The target was a UspA domain protein from Chlorobiaceae, of which the sequence used may represent a single domain.

Target sequence: MPNFRNILYISSGNDEHQSPGFRKAVELAREQSSLLSVLLIHPDIPKEHESLKKKFRNYLNHDIESSMSAVMKDMGIEENSIHTSILVLEANQIPPAITIIRHVLKKDHDLVVKDAEPVEGGRGFKGMDMTLLRKCPCPVLLSRNAPDTAATSRYTVAIDPESREKREKDLSLSLLRLADSLAGNKGAEIDIVSCWEYELEKIMQYKAWISISQKEIDNSVEEYRKTHLSELEKLILEAAISTRYHIHHMKGRPEDIIPEFTVQRETKLLLMGTVARTGIPGFLIGNTAENILEKTACSLLALKPDGYISPVRPE

The starting design was a 68-residue minibinder: MKIKFKFDGVLSASQWDFMYSVLESLLDEWMKNGGKSEELRKQIKSVFTQFFKYAELNLKEKKKEKKK

Predicted starting complex, target first:
């Protein structure tokens, strides 16, 4: 079964045949026999310039068609092997991310692919990208250029095995299975990163107010570590990963560890969940996820749990 | 050769009209060449990138005015 059936690529209007997001969208559509739609949203043009609008929209359609043909030719893909469509829309005073999310809901897209907007320092995401990460109901793949330096490509998947709800466990399984599918198709390896901290350890260190020995603290921390690792191993076993993987069970805050891990490992793609475990009205980007995203320099595939309801409503 | 506008900040109505005129002229030349000129394609991309940039800046400044 294909992982993605109905892919939406978001064009910036500056897409060259070398765009990593554009190439990735075409590649996935070929591998998974997906429908591939391209959406470009351009700024409003006043009615006084209607002739410009018509000419500009015609140019944009032509340019996207030409870029797609060039990408397919460069990749050795027959032009008719992928069912494609192109839609050029005017912004009509609506934020583009809202239009994209409404389009996802209307057309049942199951993946959004976009090139990440450049950011100062190369870490984090901004503007439309962050809005998509916060509010888009389907998986979002934000692509960045990566040096082709490693002999083996590595996909990092961030997993929290401490599930409070079935939906959180299902998200972890989806992340693992998606990483397995994507890495296996590329001869890549998987780095499974799971960060842990024992919250009670900090409380136990207030020895002026709590009577407990350092040995008792150390034992309690070790028992927590073992349980956390055992739950992670259970998830991995249940996911039935066939691709070569490595477990990185690391003490510390995820926002401190994961971004630096991806740099040191030369991660090609980071897969993670982006929804808070607690929230009113139920699903918001969590503080931990947002802090990781602000420091992330590599390409990102973000998932939301089943039952997520976007705050953006269909028209 | 890339066309580069010397505009600062939020554009006036006449600056917008000038940019629209330049973009339309380039598109007219593009069509006359049957869409084959890579040089014109590069010029068009340069101009519309600036168009997108100034449109974004204009929206940001309107939001600041509403919050005051």
């Amino acid at each position: 079964m294909p992982n993605f059936r109905n892919i939406l690529y978001i064009s910036s209007g500056n897409d060259e045949h070398q765009s990593p997001g554009f190439r990735k969208a075409v590649e996935l559509a070929r591998e998974q026999s997906s429908l591939l739609s391209v959406l470009l949203i351009h700024p409003d043009i006043p009615k006084e310039h209607e002739s410009l609008k018509k000419k500009f929209r015609n140019y944009l359609n032509h340019d996207i068609e030409s870029s797609m043909s060039a990408v397919m030719k460069d990749m050795g893909i027959e032009e008719n092997s992928i069912h494609t469509s192109i839609l050029v829309l005017e912004a009509n005073q609506i934020p583009p991310a809202i239009t994209i999310i409404r389009h996802v809901l209307k057309k049942d897209h199951d993946l959004v692919v976009k090139d990440a907007e450049p950011v100062e320092g190369g870490r984090g995401f901004k503007g439309m990208d962050m809005t998509l990460l916060r509010k888009c109901p389907c998986p979002v793949l934000l692509s960045r250029n990566a040096p082709d330096t490693a002999a083996t490509s590595r996909y990092t998947v961030a997993i929290d095995p401490e599930s409070r709800e079935k939906r959180e466990k299902d998200l972890s399984l989806s992340l693992l299975r998606l990483a397995d599918s994507l890495a296996g198709n590329k001869g890549a390896e998987i780095d499974i990163v799971s960060c842990w901290e024992y919250e009670l350890e900090k409380i136990m260190q207030y020895k002026a107010w709590i009577s407990i020995s350092q040995k008792e603290i150390d034992n309690s921390v070790e028992e927590y570590r073992k349980t956390h690792l055992s739950e992670l191993e259970k998830l991995i076993l249940e996911a039935a990963i066939s691709t070569r993987y490595h477990i990185h069970h690391m003490k510390g805050r995820p926002e401190d560890i994961i971004p630096e891990f991806t740099v040191q490992r030369e991660t090609k793609l980071l897969l993670m969940g982006t929804v808070a475990r607690t929230g009113i009205p139920g699903f918001l980007i969590g503080n931990t996820a947002e802090n990781i995203l602000e420091k992330t320099a590599c390409s990102l595939l973000a998932l939301k749990p089943d039952g997520y309801i976007s705050p953006v409503r269909p028209e | 050769m890339k066309i580069k506008f010397k505009f600062d900040g939020v554009l006036s109505a006449s600056q917008w009209d000038f940019m629209y005129s330049v973009l339309e002229s380039l598109l007219d030349e593009w069509m006359k060449n049957g869409g084959k000129s890579e040089e014109l394609r590069k010029q068009i991309k340069s101009v519309f990138t600036q168009f997108f940039k100034y449109a974004e800046l204009n929206l940001k400044e309107k939001k600041k005015e509403k919050k005051k």

The site combined a helical stretch of the target, bearing Leu52, Lys55, Phe56, Tyr59 and Asp63, with loops around Asn14 and from Pro43 to His49. The binder met this surface with two helices. All structures and binding changes described here were predicted by computation, and none was observed experimentally. Each step mutated the best design so far, the current lead, and was judged against it.

With Arg41Thr/Ile44Met in place, predicted binding fell. In the binder's second helix, Arg41 had rested against target Tyr59 and formed a salt bridge with target Asp63. The short, neutral threonine lost the bridge and only grazed the tyrosine, while methionine kept the contact that Ile44 had made with that ring. The lost charge pair was a plausible cause, although the mutations were not tested separately. The starting design remained the lead.

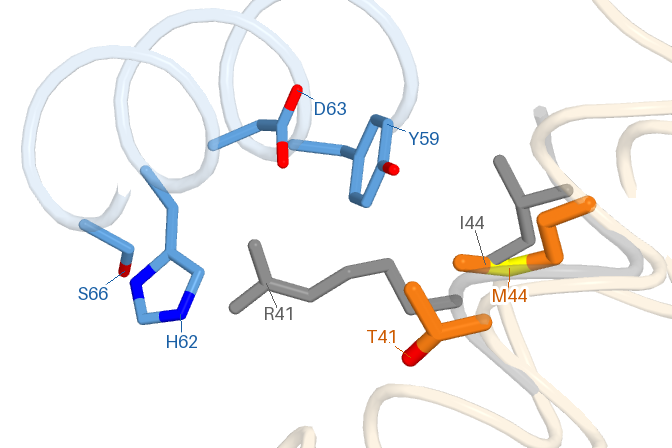
Arg41Thr/Ile44Met, with old side chains in gray, new ones in orange, and target Tyr59, His62 and Asp63 in blue. The close-ups each come from a single predicted structure, whose polar contacts are dashed; a bond that most other predictions lack is treated as absent in the text.

The next step, Ala13Lys/Tyr20Phe, gave a predicted gain of affinity. In the first helix, Ala13 had made no lasting contact, whereas lysine reached target Glu48 to form a salt bridge. Phenylalanine lay against target Pro46, His49 and Leu52 just as tyrosine had, suggesting that this largely nonpolar patch had no need of the hydroxyl. Either mutation could have supplied the gain, and both were carried forward.

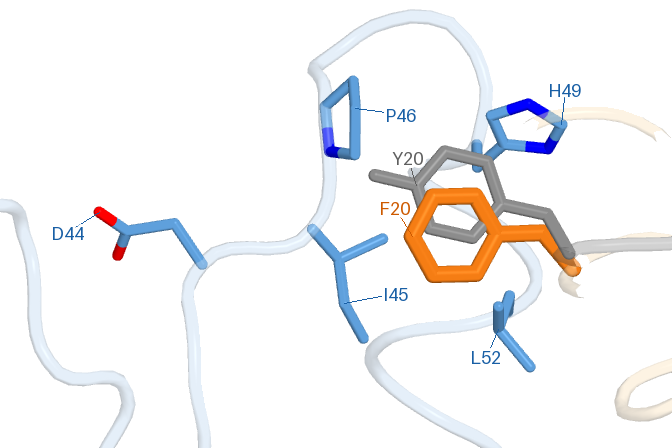
Tyr20Phe beside target Ile45, Pro46, His49 and Leu52.

The Glu24Asp/Asp28Met/Lys45Gln/Phe52Ile combination greatly reduced computed affinity, and the binder could no longer be placed reliably. In the lead, binder Glu24 and Asp28 had paired with target Lys55, binder Lys45 with target Asp63, and binder Phe52 had covered target His42, Pro43 and Phe56. Shortening one acid, removing two charges and replacing the ring probably weakened both helices' contacts at once. The variant was discarded.

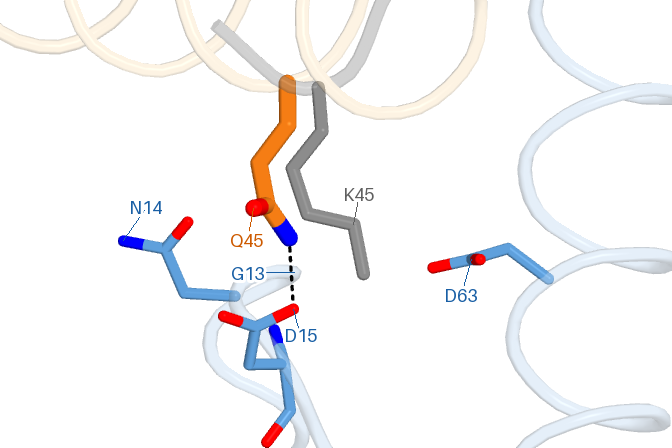
Lys45Gln beside target Gly13, Asn14, Asp15 and Asp63.

Carrying Leu27Ile/Thr49Val, the binder was expected to attach more firmly. Isoleucine preserved the first-helix leucine's contacts with target Lys55, Phe56 and Tyr59. On the second helix, Thr49 had lacked a stable partner in the current lead, whereas valine, with a methyl in place of the hydroxyl, settled against target Asn14. Binder Arg41 also gained packing and a backbone hydrogen bond with target Tyr59. A closer overall fit may have accounted for the gain, and both mutations were kept.

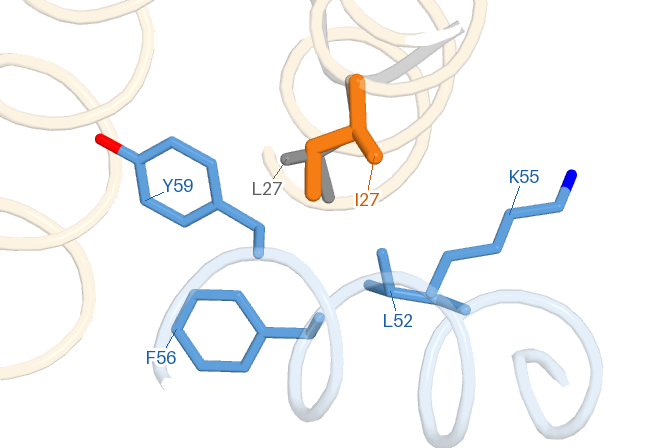
Leu27Ile among target Leu52, Lys55, Phe56 and Tyr59.

For Ile27Val/Arg41Met, modelled binding was lower. Valine, one carbon smaller than isoleucine, still touched target Lys55 but no longer reached Phe56 or Tyr59. Methionine kept the backbone hydrogen bond to target Tyr59 and leaned on target His62, but could not replace arginine's salt bridge to Asp63. Both thinner packing and the missing charge may have contributed, and the lead was unchanged.

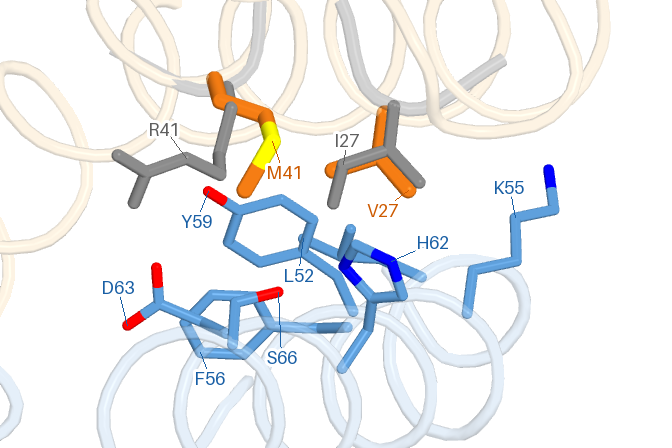
Ile27Val/Arg41Met with target Lys55, Phe56, Tyr59, His62 and Asp63.

Once Phe48Ile/Phe52Asp was introduced, predicted binding fell sharply. In the second helix, isoleucine retained the contacts of Phe48 with target Phe56 and Tyr59 but lost those with Gly13 and Leu60. Aspartate merely brushed target Ser12 and Pro43, giving up the ring's packing on His42, Pro43 and Phe56. The binder shifted, and its Lys45 lost the bridge to target Asp63. A small carboxylate was probably a poor match for that surface, though its effect was not isolated. Neither mutation was retained.

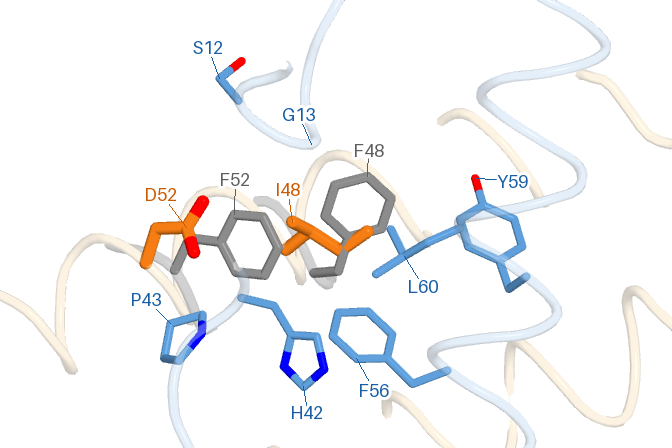
Phe48Ile/Phe52Asp with target Gly13, His42, Pro43, Phe56, Tyr59 and Leu60.

The predicted outcome of Phe48Leu/Phe51Met/Phe52Tyr/Ala55Val was a large loss of affinity. These second-helix positions had formed a hydrophobic face over target residues including Pro43, Ile45 and Phe56. The replacements were chemically fairly conservative, which suggested that shape mattered as well as hydrophobicity, but no dependable complex emerged to show which was responsible. The current lead stood.

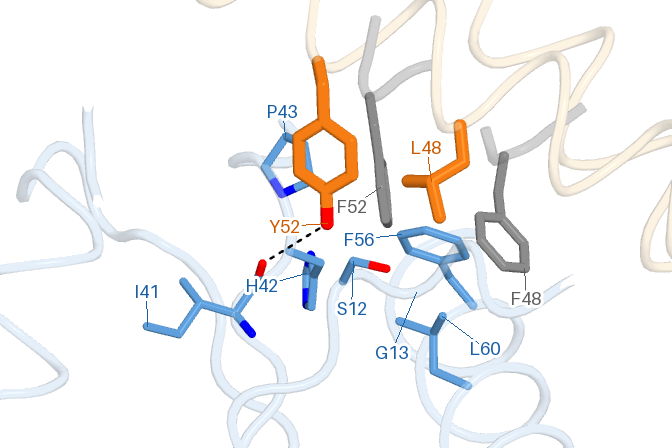
Phe48Leu/Phe52Tyr near target Gly13, His42, Pro43, Phe56 and Leu60.

The Ile27Lys/Phe51Glu pair strongly reduced modelled affinity and left the binding arrangement uncertain. Binder Ile27 and Phe51 had approached target Phe56 from different helices, with Phe51 also touching target Pro43 and Ile45. Burying charges there would be expected to cost their hydration with little in return. The pair was set aside.

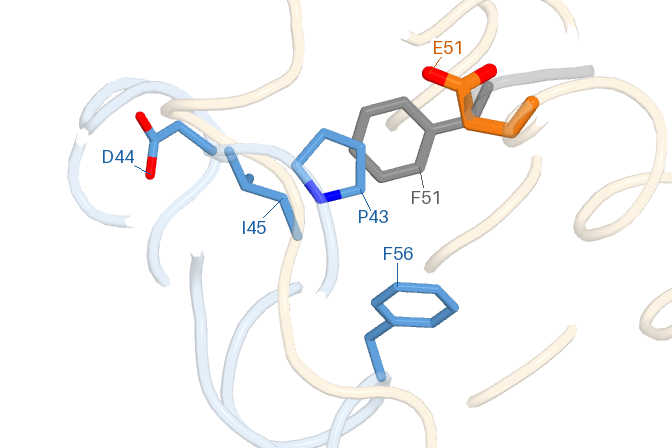
Phe51Glu, overlaid on the earlier design's pose, with target Pro43, Ile45 and Phe56.

With Ile27Gln/Val49His, the binder was predicted to hold the target far less firmly. Glutamine put a polar amide where isoleucine had met target Phe56 and Tyr59, and histidine put a bulkier ring where valine had met target Asn14. Either could have disturbed the fit, but the new contacts could not be established. Both were dropped.

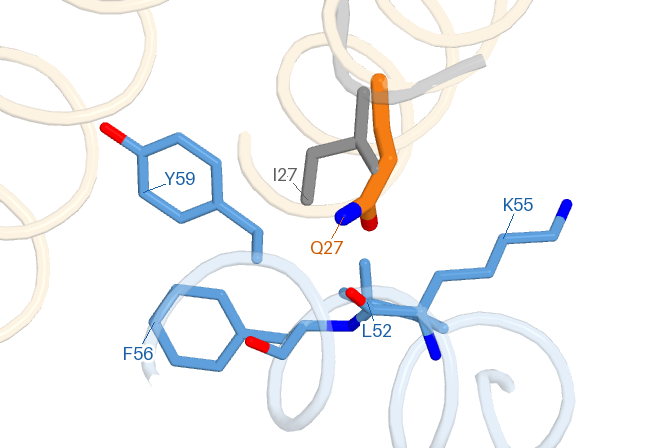
Ile27Gln, overlaid on the earlier design's pose, with target Leu52, Lys55, Phe56 and Tyr59.

For Lys2Thr/Phe48Thr/Lys53Ser/Leu57Glu, computed binding was higher. Binder position 2, in a loop, and positions 53 and 57, in the second helix, had no persistent target contact before or after. Threonine at 48 touched only target Phe56, relinquishing Gly13, Tyr59 and Leu60, while binder Lys45 gained packing against target Asn14. The contacts did not explain the improvement, but the ring at 48 was evidently dispensable in this setting. All four mutations entered the lead.

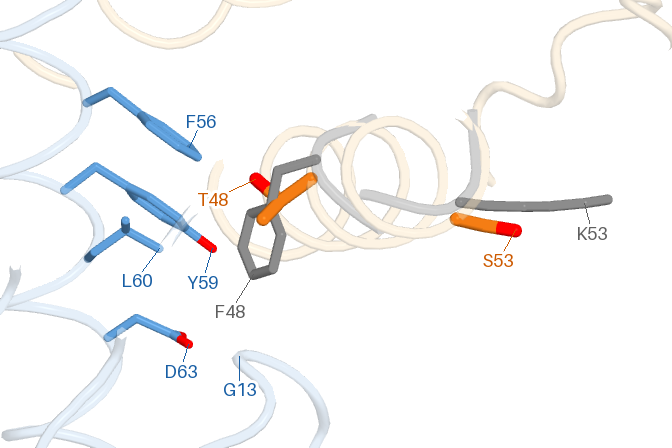
Phe48Thr/Lys53Ser with target Gly13, Phe56, Tyr59 and Leu60.

With Lys13Leu/Glu24His/Phe51Tyr/Phe52Asp in place, predicted binding dropped steeply, and no trustworthy placement was found. Binder Lys13 had by then only skimmed target Glu48, but binder Glu24 had held a hydrogen bond to target Ser51 and a salt bridge to Lys55. Removing that acid while making both phenylalanine positions more polar probably undermined charge pairing and hydrophobic packing together. The lead was retained.

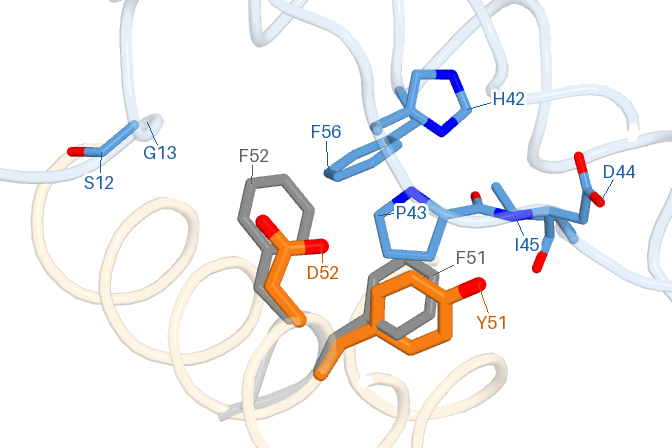
Phe51Tyr/Phe52Asp, overlaid on the earlier design's pose, with target His42, Pro43, Ile45 and Phe56.

Phe20Glu/Ser21Leu brought a large predicted loss of affinity. Binder Phe20 had nestled among target Ile45, Pro46, His49 and Leu52, whereas its neighbour Ser21 had scarcely reached His49. Placing a charge in the ring's mostly nonpolar pocket seemed the likelier cause, although the modelled complex was too uncertain to confirm it. Neither mutation was adopted.

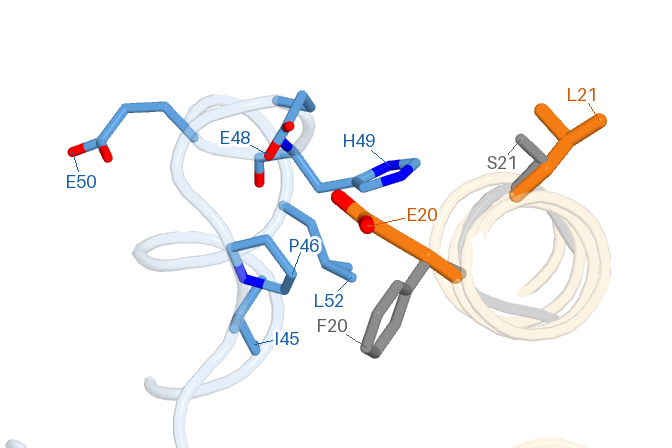
Phe20Glu/Ser21Leu, overlaid on the earlier design's pose, with target Ile45, Pro46, His49 and Leu52.

The Phe20Ser/Phe51Tyr mutations greatly lowered computed affinity. Of the target residues around Phe20, serine kept only His49. Tyrosine left the site of Phe51 on target Pro43, Ile45 and Phe56, instead hydrogen bonding to His49 and lying against His49 and Leu52. The binder moved, bringing its Trp16 onto target Pro46 and His49. These new contacts apparently did not repay the lost aromatic packing, and the variant was rejected.

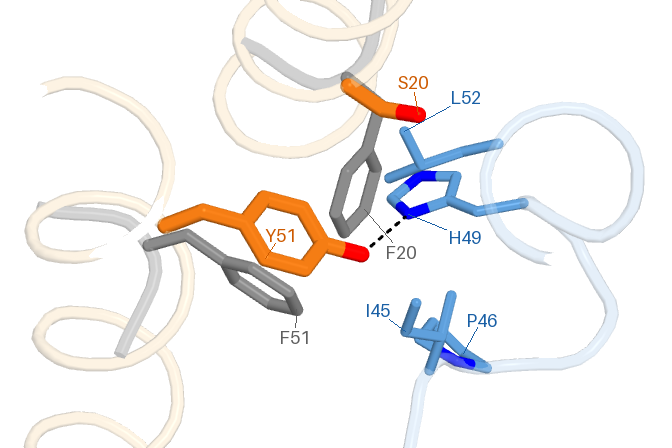
Phe20Ser/Phe51Tyr, with the old binder overlaid on the new pose, beside target Ile45, Pro46, His49 and Leu52.

Bearing Phe20Ile/Arg41Lys, the binder was expected to attach much less firmly, and its position on the target was unresolved. Isoleucine kept the hydrophobicity but lacked the flat ring that had met target Pro46 and His49. Lysine kept the charge but lacked the guanidinium group that had paired with target Asp63. Geometry therefore seemed to matter at one or both positions, and the lead stayed as it was.

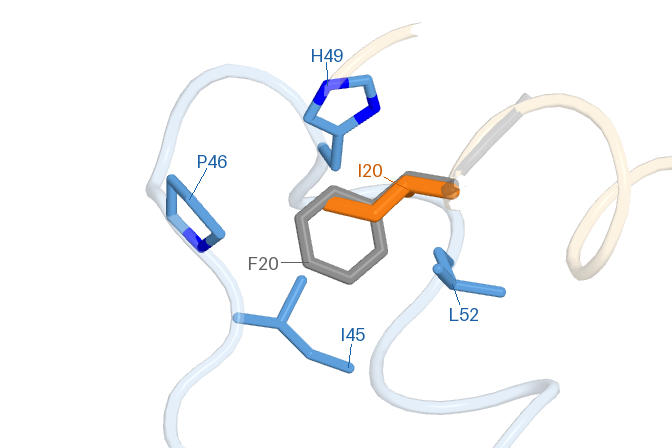
Phe20Ile, overlaid on the earlier design's pose, with target Ile45, Pro46, His49 and Leu52.

The best design overall carried Lys2Thr/Ala13Lys/Tyr20Phe/Leu27Ile/Phe48Thr/Thr49Val/Lys53Ser/Leu57Glu. It was predicted to bind far better than the starting design, through a confidently modelled interface.

Final sequence: MTIKFKFDGVLSKSQWDFMFSVLESLIDEWMKNGGKSEELRKQIKSVTVQFFSYAEENLKEKKKEKKK

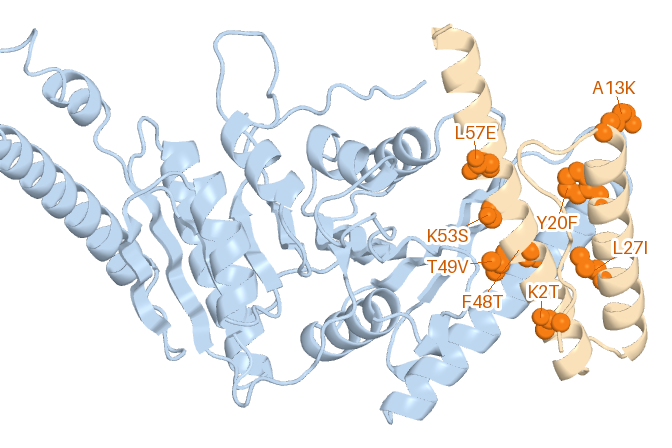
The whole final complex, with the target in pale blue, the binder in pale orange and side chains that differ from the start as orange spheres.

Taken together, the predictions favored a hydrophobic centre, with binder Phe20 against target Pro46, His49 and Leu52, binder Leu23 and Ile27 against target Phe56, and binder Phe51 and Phe52 across target Pro43 and Phe56. Binder Trp30 and Ile44 covered target Tyr59, and a compact valine at 49 suited target Asn14. Around this centre they favored complementary charges, with binder Glu24 and Asp28 facing target Lys55, and binder Arg41 and Lys45 facing target Asp63. Binder position 48 accepted a small threonine. Because every step combined mutations, these individual preferences remained inferences. The changes to avoid, as judged by the predictions, were polar or smaller side chains at binder positions 20 and 27, replacement of Phe51 or Phe52, and disturbance of the flanking salt bridges.